Student: The target is Immunity protein 8 from Paenibacillaceae, or possibly one domain of it, and the binder is a 92-residue minibinder.

Target sequence: MLIHKKEDYILIKPSLKFLGVAFPPDSDDDFWVVLSAEIGEEGSKGVDVFYFNLTTPKRLMYVLQNQKAVFKRGLIIVDKYDYETAKKIIQDIILECKGETWHEVRSNIMKYCMSEYGD

Starting binder: MSEFENIDDKKLLNLMKKVYKRALDIPVEPIEYLIADLAIAHNRLFKAKEAGEDGKEEEKKLKKLRKAVKKSLKDKELTDLFNELEEYIDSQ

Backbone model:
């Protein structure tokens, strides 16, 4: 009988419960949208809200013509708008964000993006 | 219509889009995130009522979000647009 590490058995896994987008973009290759991600413990109903930004090189170039630099947490750059692709990207990111407590999971997720609570 | 636009009130949709587009032009946290959530909550309220639910949780969230947006408003144009949106909502 193999003995497994206790930590692997008791780690909390984050799960994407809902990904919200306010409005679809007018153009598939020229947009900037906020993604509102409801993420909670796998198998539980509670969630915290986290924010990502989804944009394209074309829109980013336009923004840089009006600003010297772009600095944005949770910035995801894609070649075209595809909701399912964005959802998969976020799901893959949070798979790396396991922890012993929800506080640790939140802290790991916030390395990539902003939470509604700030820090 | 669109898979991402479920708000059936065209005037509400237009006002919300104007507010959202202006918020994205002024990248000052947290206003763009709050406004995105406001639009999403309106859409979820619409869907809840279509499904025969009372939508009380989403109405509660909308009230909190409106207060949070008002506290975060600094841009004059965004404030004017948001006030127009609120005036329309309150007239319903």
């Amino acid at each position: 009988m193999l003995i497994h590490k206790k930590e692997d058995y008791i780690l909390i896994k984050p799960s994407l419960k809902f990904l919200g987008v306010a409005f679809p973009p007018d153009s598939d290759d020229d947009f900037w949208v906020v993604l509102s991600a409801e993420i909670g413990e796998e198998g539980s109903k509670g969630v915290d809200v986290f924010y990502f930004n989804l944009t394209t090189p074309k829109r980013l170039m336009y923004v840089l013509q009006n600003q010297k630099a772009v600095f944005k947490r949770g910035l995801i750059i894609v070649d075209k708008y595809d909701y399912e692709t964005a959802k998969k990207i976020i799901q893959d990111i949070i798979l790396e964000c396991k922890g012993e407590t929800w506080h640790e999971v939140r802290s790991n997720i916030m390395k990539y993006c902003m939470s509604e609570y700030g820090d | 219509m669109s898979e991402f636009e479920n708000i059936d009130d065209k005037k509400l949709l237009n006002l919300m889009k104007k507010v959202y587009k202006r918020a994205l032009d002024i990248p000052v946290e947290p206003i763009e995130y709050l406004i995105a959530d406001l639009a999403i909550a309106h859409n979820r309220l619409f869907k809840a009522k279509e499904a025969g639910e009372d939508g009380k949780e989403e109405e509660k969230k909308l009230k909190k979000l409106r207060k949070a947006v008002k506290k975060s408003l600094k841009d004059k144009e965004l404030t004017d647009l948001f006030n127009e949106l609120e005036e329309y909502i309150d007239s319903q």

What does the site look like?

Tutor: It consists mainly of strands and loops. The target's strands present Phe18, Val34 and Tyr51 among the polar Ser36, Glu38 and Asn53, while an adjoining loop carries Val21, Ala22 and Phe23. All structures and binding effects here are computed predictions, not experimental measurements.

Student: Consider p.Leu24Gln. Leu24, in the binder's first helix, only grazes target Trp32 and Val34. Does the mutation raise, lower or preserve binding?

Tutor: It is predicted to preserve it, so the starting binder remains the reference, meaning the best design so far. Gln24 brushes target Trp32, and binder Glu32 settles against target Val34. However, Glu32 loses its salt bridge to target Lys72, and binder Tyr20 loses its hydrogen bond to the Val34 backbone. These changes may cancel out.

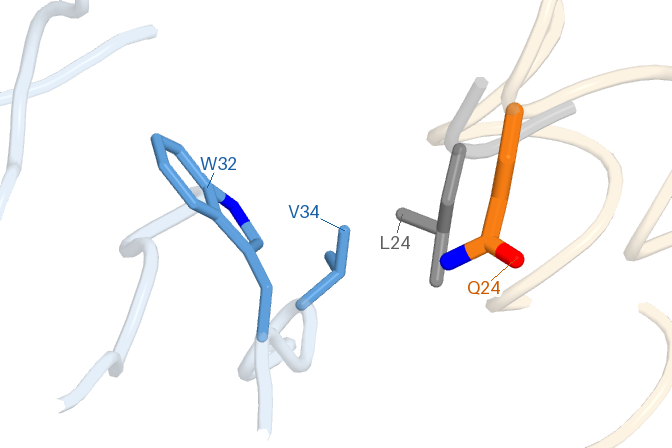
Close-up of p.Leu24Gln, with the old side chain in gray, the new one in orange, and target Trp32 and Val34 in blue. Each close-up shows one of several predicted models, with close polar atoms joined by dashes; the description keeps to bonds found in a majority of the models.

Student: Binder Pro27 lies in a loop and makes no lasting target contact. What does p.Pro27Trp do to affinity?

Tutor: It sharply reduces predicted affinity. The variant cannot be placed reliably on the target, so its contacts are unknown. Proline restricts the backbone, and it may help this loop position the first two helices.

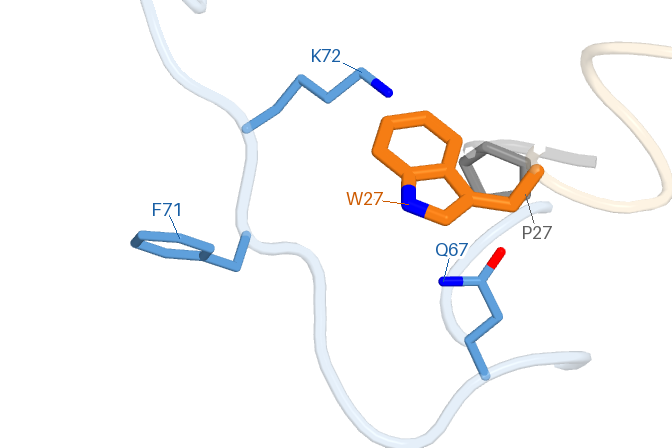
The p.Pro27Trp variant laid onto the earlier pose, with target Gln67, Phe71 and Lys72.

Student: Its neighbour Val28 also lacks a steady contact. How does binding shift, if at all, with p.Val28Asp?

Tutor: Predicted binding shifts upward, and this design becomes the reference. Asp28 makes no steady contact either, so contacts do not explain the gain. Aspartate often suits the approach to a helix's amino end, and it might stabilise the start of the second helix.

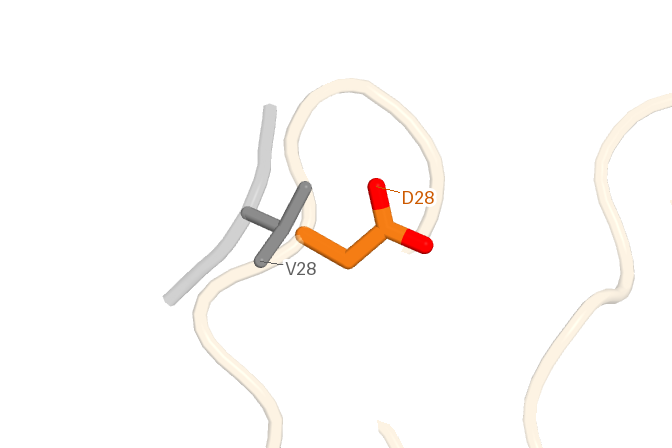
Close-up of p.Val28Asp, with no target residue near enough to draw.

Student: With Asp28 in place, rate p.Leu24Gln as a modification. The leucine still just brushes target Trp32 and Val34.

Tutor: Beneficial, according to the prediction, so the reference now carries both Gln24 and Asp28. Gln24 grazes target Trp32, and binder Glu32 gains contact with target Val34. Binder Tyr20 loses its bond to the Val34 backbone, and binder Lys21 loses its salt bridge to target Asp26. That exchange does not clearly explain the gain, but the comparison suggests that a mutation's value can depend on its background.

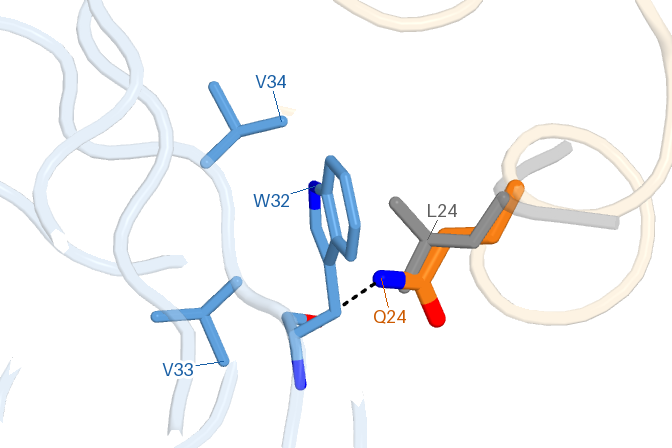
Close-up of p.Leu24Gln beside target Trp32, Val33 and Val34.

Student: Binder Glu3, in the opening loop, has no steady partner, while Leu13 in the first helix rests against target Phe23. Would you expect p.Glu3Lys + p.Leu13Lys to destabilise the complex?

Tutor: No, predicted stability stays about the same, and the reference is unchanged. Lys3 finds no partner and Lys13 only skims Phe23, which suggests that close packing from position 13 is dispensable.

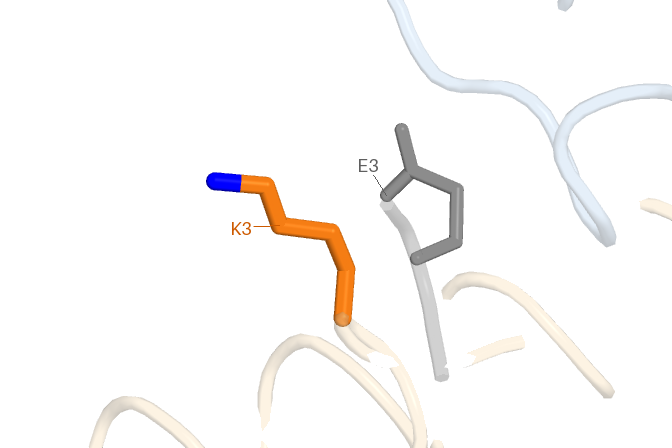
Close-up of p.Glu3Lys, with the old binder laid onto the new pose and no target residue near enough to draw.

Student: Consider p.Leu13Tyr, replacing that same leucine against target Phe23. Is binding raised, lowered or preserved?

Tutor: Preserved, in the model, so Leu13 stays. Tyr13 also lies against Phe23, and an aromatic ring apparently offers little that leucine does not.

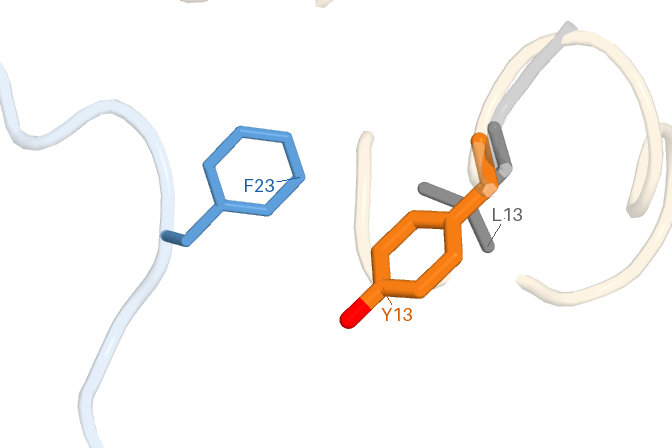
Close-up of p.Leu13Tyr beside target Phe23.

Student: Binder Lys17, in the first helix, also leans on target Phe23, while Asp28 has no steady contact. What does p.Lys17Glu + p.Asp28Val do to affinity?

Tutor: It greatly reduces predicted affinity. Glu17 still meets Phe23 and Val28 has no partner, so contacts reveal little. Undoing the helpful Asp28 probably costs something, and the charge reversal at 17 may be unwelcome near the acidic stretch following target Phe23. This design cannot separate the two effects.

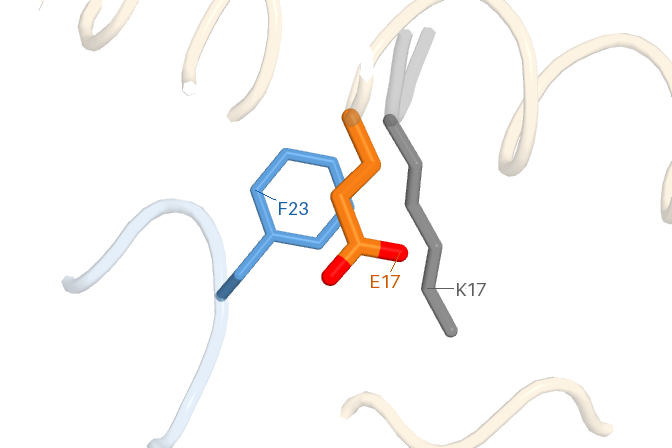
Close-up of p.Lys17Glu beside target Phe23.

Student: Glu32, in the binder's second helix, sits against target Val34. How does binding shift with p.Glu32Arg?

Tutor: It is predicted to shift downward. Arg32 holds no steady target contact. Losing the Val34 packing is a plausible cause, and nearby target Lys72 may also disfavour another positive charge.

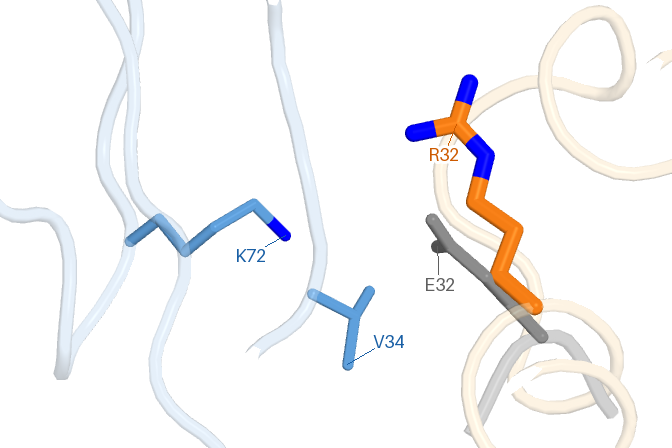
Close-up of p.Glu32Arg with target Val34 and Lys72.

Student: Rate p.Tyr33Arg. This second-helix tyrosine lies against target Val34, Tyr51 and Met114 and hydrogen-bonds to target Asn53.

Tutor: Most likely very harmful to predicted binding. No dependable pose emerges, so the reason is uncertain. A flexible, charged arginine is probably a poor substitute for a ring that covers nonpolar surface while placing a hydrogen-bonding group.

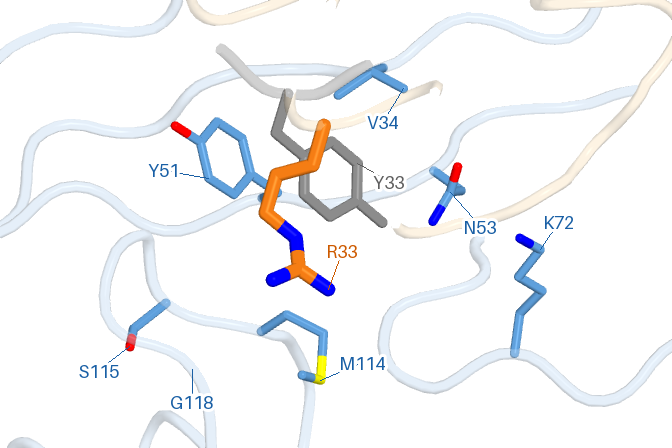
Close-up of p.Tyr33Arg with target residues including Val34, Tyr51, Asn53 and Met114.

Student: Binder Lys17 touches target Phe23, and Ile40 in the second helix covers target Phe18, Gly20 and Val21. Would p.Lys17Leu + p.Ile40Met destabilise the complex?

Tutor: Yes, the modelled complex is strongly destabilised. Both new residues keep the old contacts, Met40 also reaches target Ala22, and binder Glu29 meets target Met114. Meanwhile, binder Ala39 leaves Ala22, and Lys61 in the binder's third helix loses its salt bridge to target Glu38. Methionine may fit less neatly than isoleucine, or the charge of Lys17 may matter, but neither mutation is isolated.

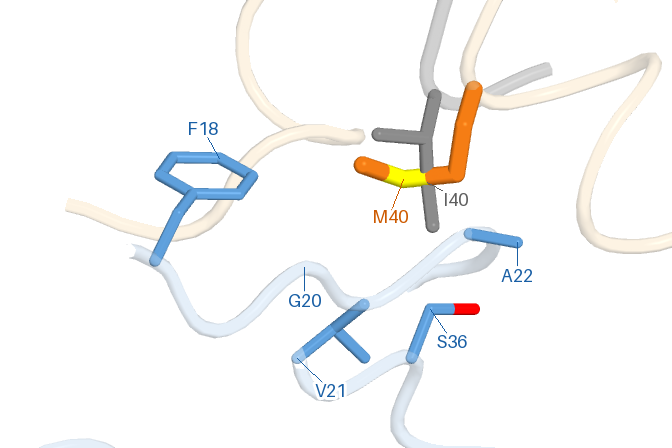
Close-up of p.Ile40Met with target Phe18, Gly20, Val21, Ala22 and Ser36.

Student: Consider p.Ala36Thr + p.Ala39Leu. These second-helix alanines touch target Val34 and Ala22, respectively. Does the pair raise, lower or preserve binding?

Tutor: It raises predicted binding, and both mutations join Gln24 and Asp28 in the reference. Thr36 still meets Val34, and Leu39 still meets Ala22. The larger side chains may fill space that alanine leaves empty, though the gain could come from either or both.

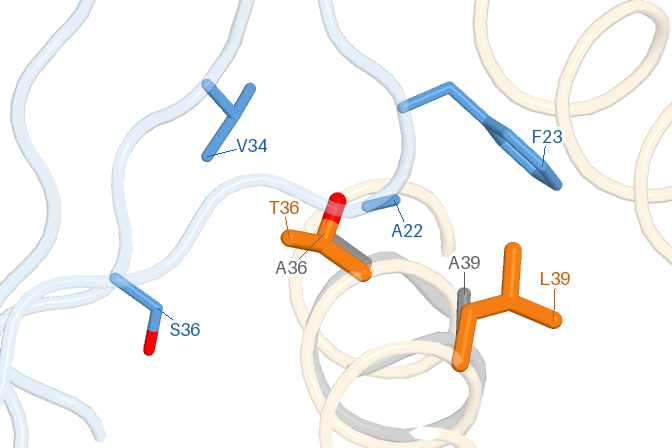
Close-up of p.Ala36Thr + p.Ala39Leu with target Ala22, Phe23, Val34 and Ser36.

Student: In the same helix, Asp37 hydrogen-bonds to target Ser36 and Tyr51 and also rests on that tyrosine. What does p.Asp37Thr do to affinity?

Tutor: Computed affinity falls steeply. Thr37 stays against Tyr51, touches target Glu116 and bonds to its backbone, while binder Tyr33 picks up target Met114. Both original hydrogen bonds are gone, however. The aspartate's carboxylate can accept bonds from two hydroxyls at once, an arrangement that threonine apparently cannot reproduce here.

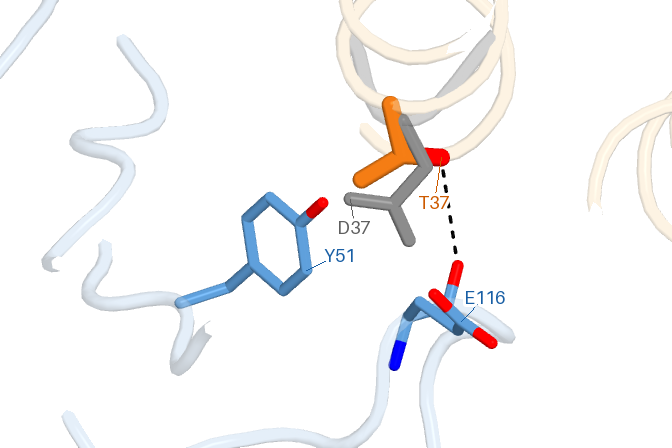
Close-up of p.Asp37Thr with target Tyr51 and Glu116, the old binder laid onto the new pose.

Student: Met1, at the binder's tip, lightly brushes target Leu19, Val21, Pro24 and Tyr83. How does binding shift, if at all, with p.Met1Tyr?

Tutor: Predicted binding hardly shifts, and the reference stands. Tyr1 has no lasting contact, so those glancing touches probably contribute little.

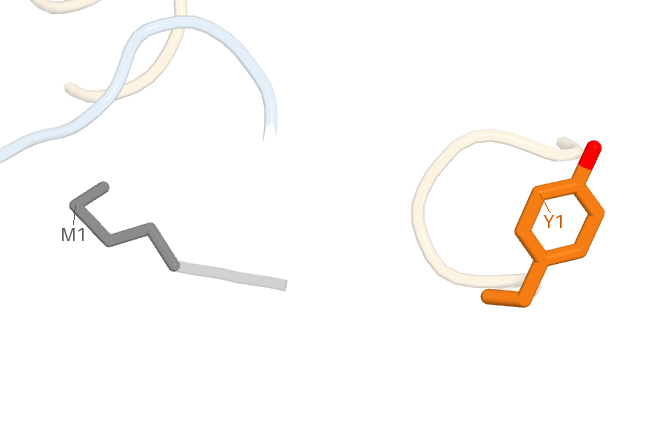
Close-up of p.Met1Tyr, with the old binder laid onto the new pose and no target residue within drawing range.

Student: Rate p.Thr36Tyr + p.Arg44Val. Thr36 touches target Val34, while Arg44, further along the second helix, lies on target Phe18 and forms a salt bridge with target Glu38.

Tutor: Very harmful, by prediction. Tyr36 spreads over target Gly20, Val21, Ala22, Val34 and Ser36, Val44 has no steady partner, and the binder shifts. Binder Glu3 gains contacts with target Gly20 and Val21, but binder Leu39 leaves Ala22. The hydrogen bonds from binder Gln24 to the target's Trp32 backbone and from binder Asp37 to target Ser36 also disappear. The bulky ring may wedge the helix out of place, and losing the arginine may add to the cost.

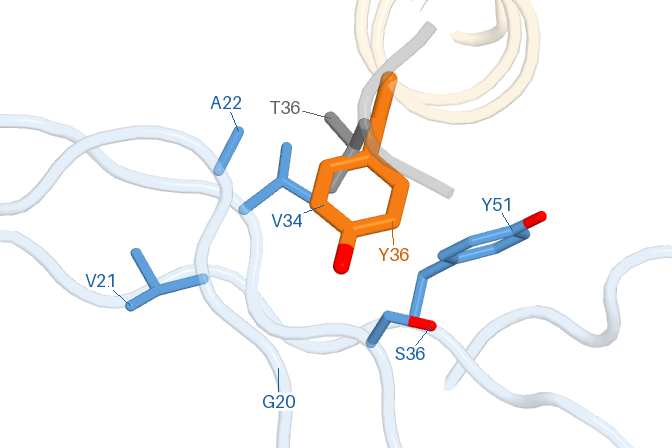
Close-up of p.Thr36Tyr with target Gly20, Val21, Ala22, Val34, Ser36 and Tyr51.

Student: Would you expect p.Asp37Tyr + p.Arg44Tyr to destabilise the complex? In the reference, Asp37 bonds to target Ser36 and Tyr51, and Arg44 engages target Phe18 and Glu38.

Tutor: Yes, a large loss of stability is predicted. Neither new tyrosine keeps a steady contact, and the pose moves. Binder Met16 leaves target Phe23, and binder Glu32 and Tyr33 leave target Val34, while binder Ser2 and Glu3 catch the target from Gly20 to Ala22. Replacing both charged residues with rings probably removes pairings that align the helix.

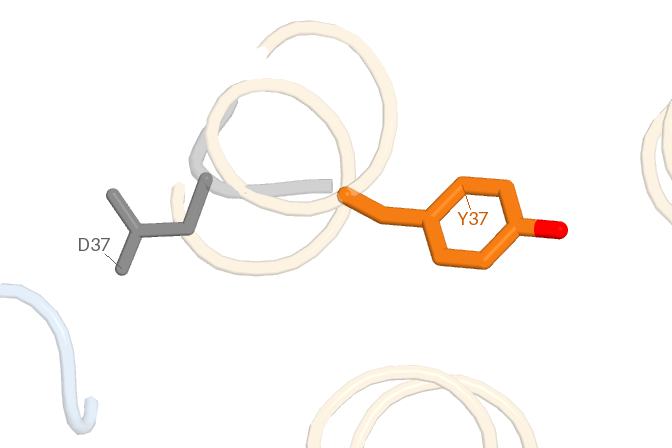
Close-up of p.Asp37Tyr, with the old binder laid onto the new pose and no target residue close enough to show.

Student: Consider p.Glu32Tyr + p.Thr36Met, at two binder positions that both touch target Val34. Does it raise, lower or preserve binding?

Tutor: It markedly lowers predicted binding. Both new residues still touch Val34, and Met36 also reaches target Ser36 and Tyr51. Yet binder Gln24 loses its hydrogen bond to the target's Trp32 backbone, and binder Tyr33 loses its bond to target Asn53. Extra bulk at either position may disturb the spacing these bonds need.

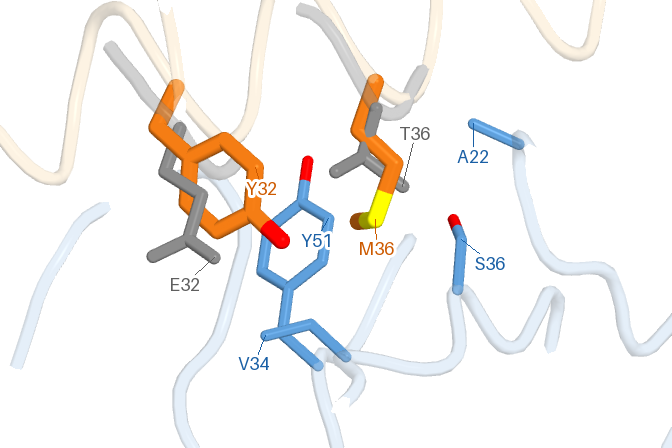
Close-up of p.Glu32Tyr + p.Thr36Met with target Ala22, Val34, Ser36 and Tyr51.

Student: Which design is best overall?

Tutor: The one carrying p.Leu24Gln + p.Val28Asp + p.Ala36Thr + p.Ala39Leu. It is predicted to bind far better than the start, and its interface is modelled with confidence.

Final binder: MSEFENIDDKKLLNLMKKVYKRAQDIPDEPIEYLITDLLIAHNRLFKAKEAGEDGKEEEKKLKKLRKAVKKSLKDKELTDLFNELEEYIDSQ

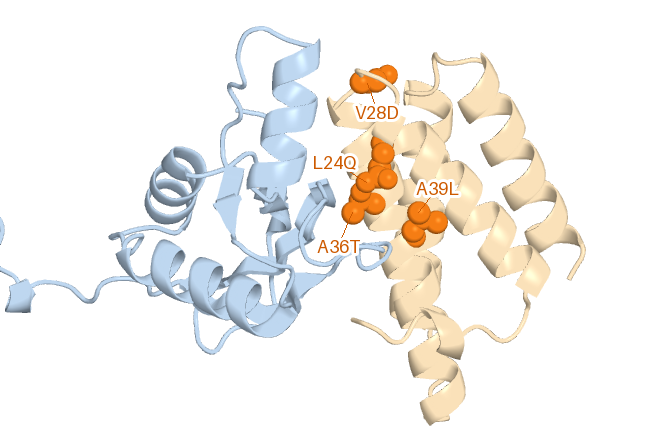
The whole final complex, with the target in pale blue, the binder in pale orange, and side chains that differ from the start as orange spheres.

Student: So what does this target want from a binder?

Tutor: The predictions favour a second helix that combines snug packing with well-placed polar groups. The clearest cases are binder Tyr33, whose ring covers target Val34 and Tyr51 while it bonds to target Asn53, and binder Asp37, which bridges target Ser36 and Tyr51. Binder Ile40 covers target Phe18, Gly20 and Val21, and binder Arg44 and Lys61 pair with target Glu38, though their individual importance is untested. Modest threonine at binder position 36 together with leucine at 39 is favoured, as is glutamate over arginine at 32.

In the binder's first helix, Leu13, Met16, Lys17 and Tyr20 surround target Phe23 with nonpolar surface, and position 13 tolerates variety. Gln24 bonds to the target's Trp32 backbone in the final design, and the connecting loop does best with Pro27 and Asp28 despite their lack of steady contacts.

The predictions argue against replacing binder Pro27, Tyr33 or Asp37. With less certainty, because the evidence comes from paired mutations, they also discourage bulky residues at binder position 36 and giving up Lys17, Ile40 or Arg44. They favour preserving the second helix's hydrogen bonds and the salt bridges to target Glu38 over simply touching more of the target.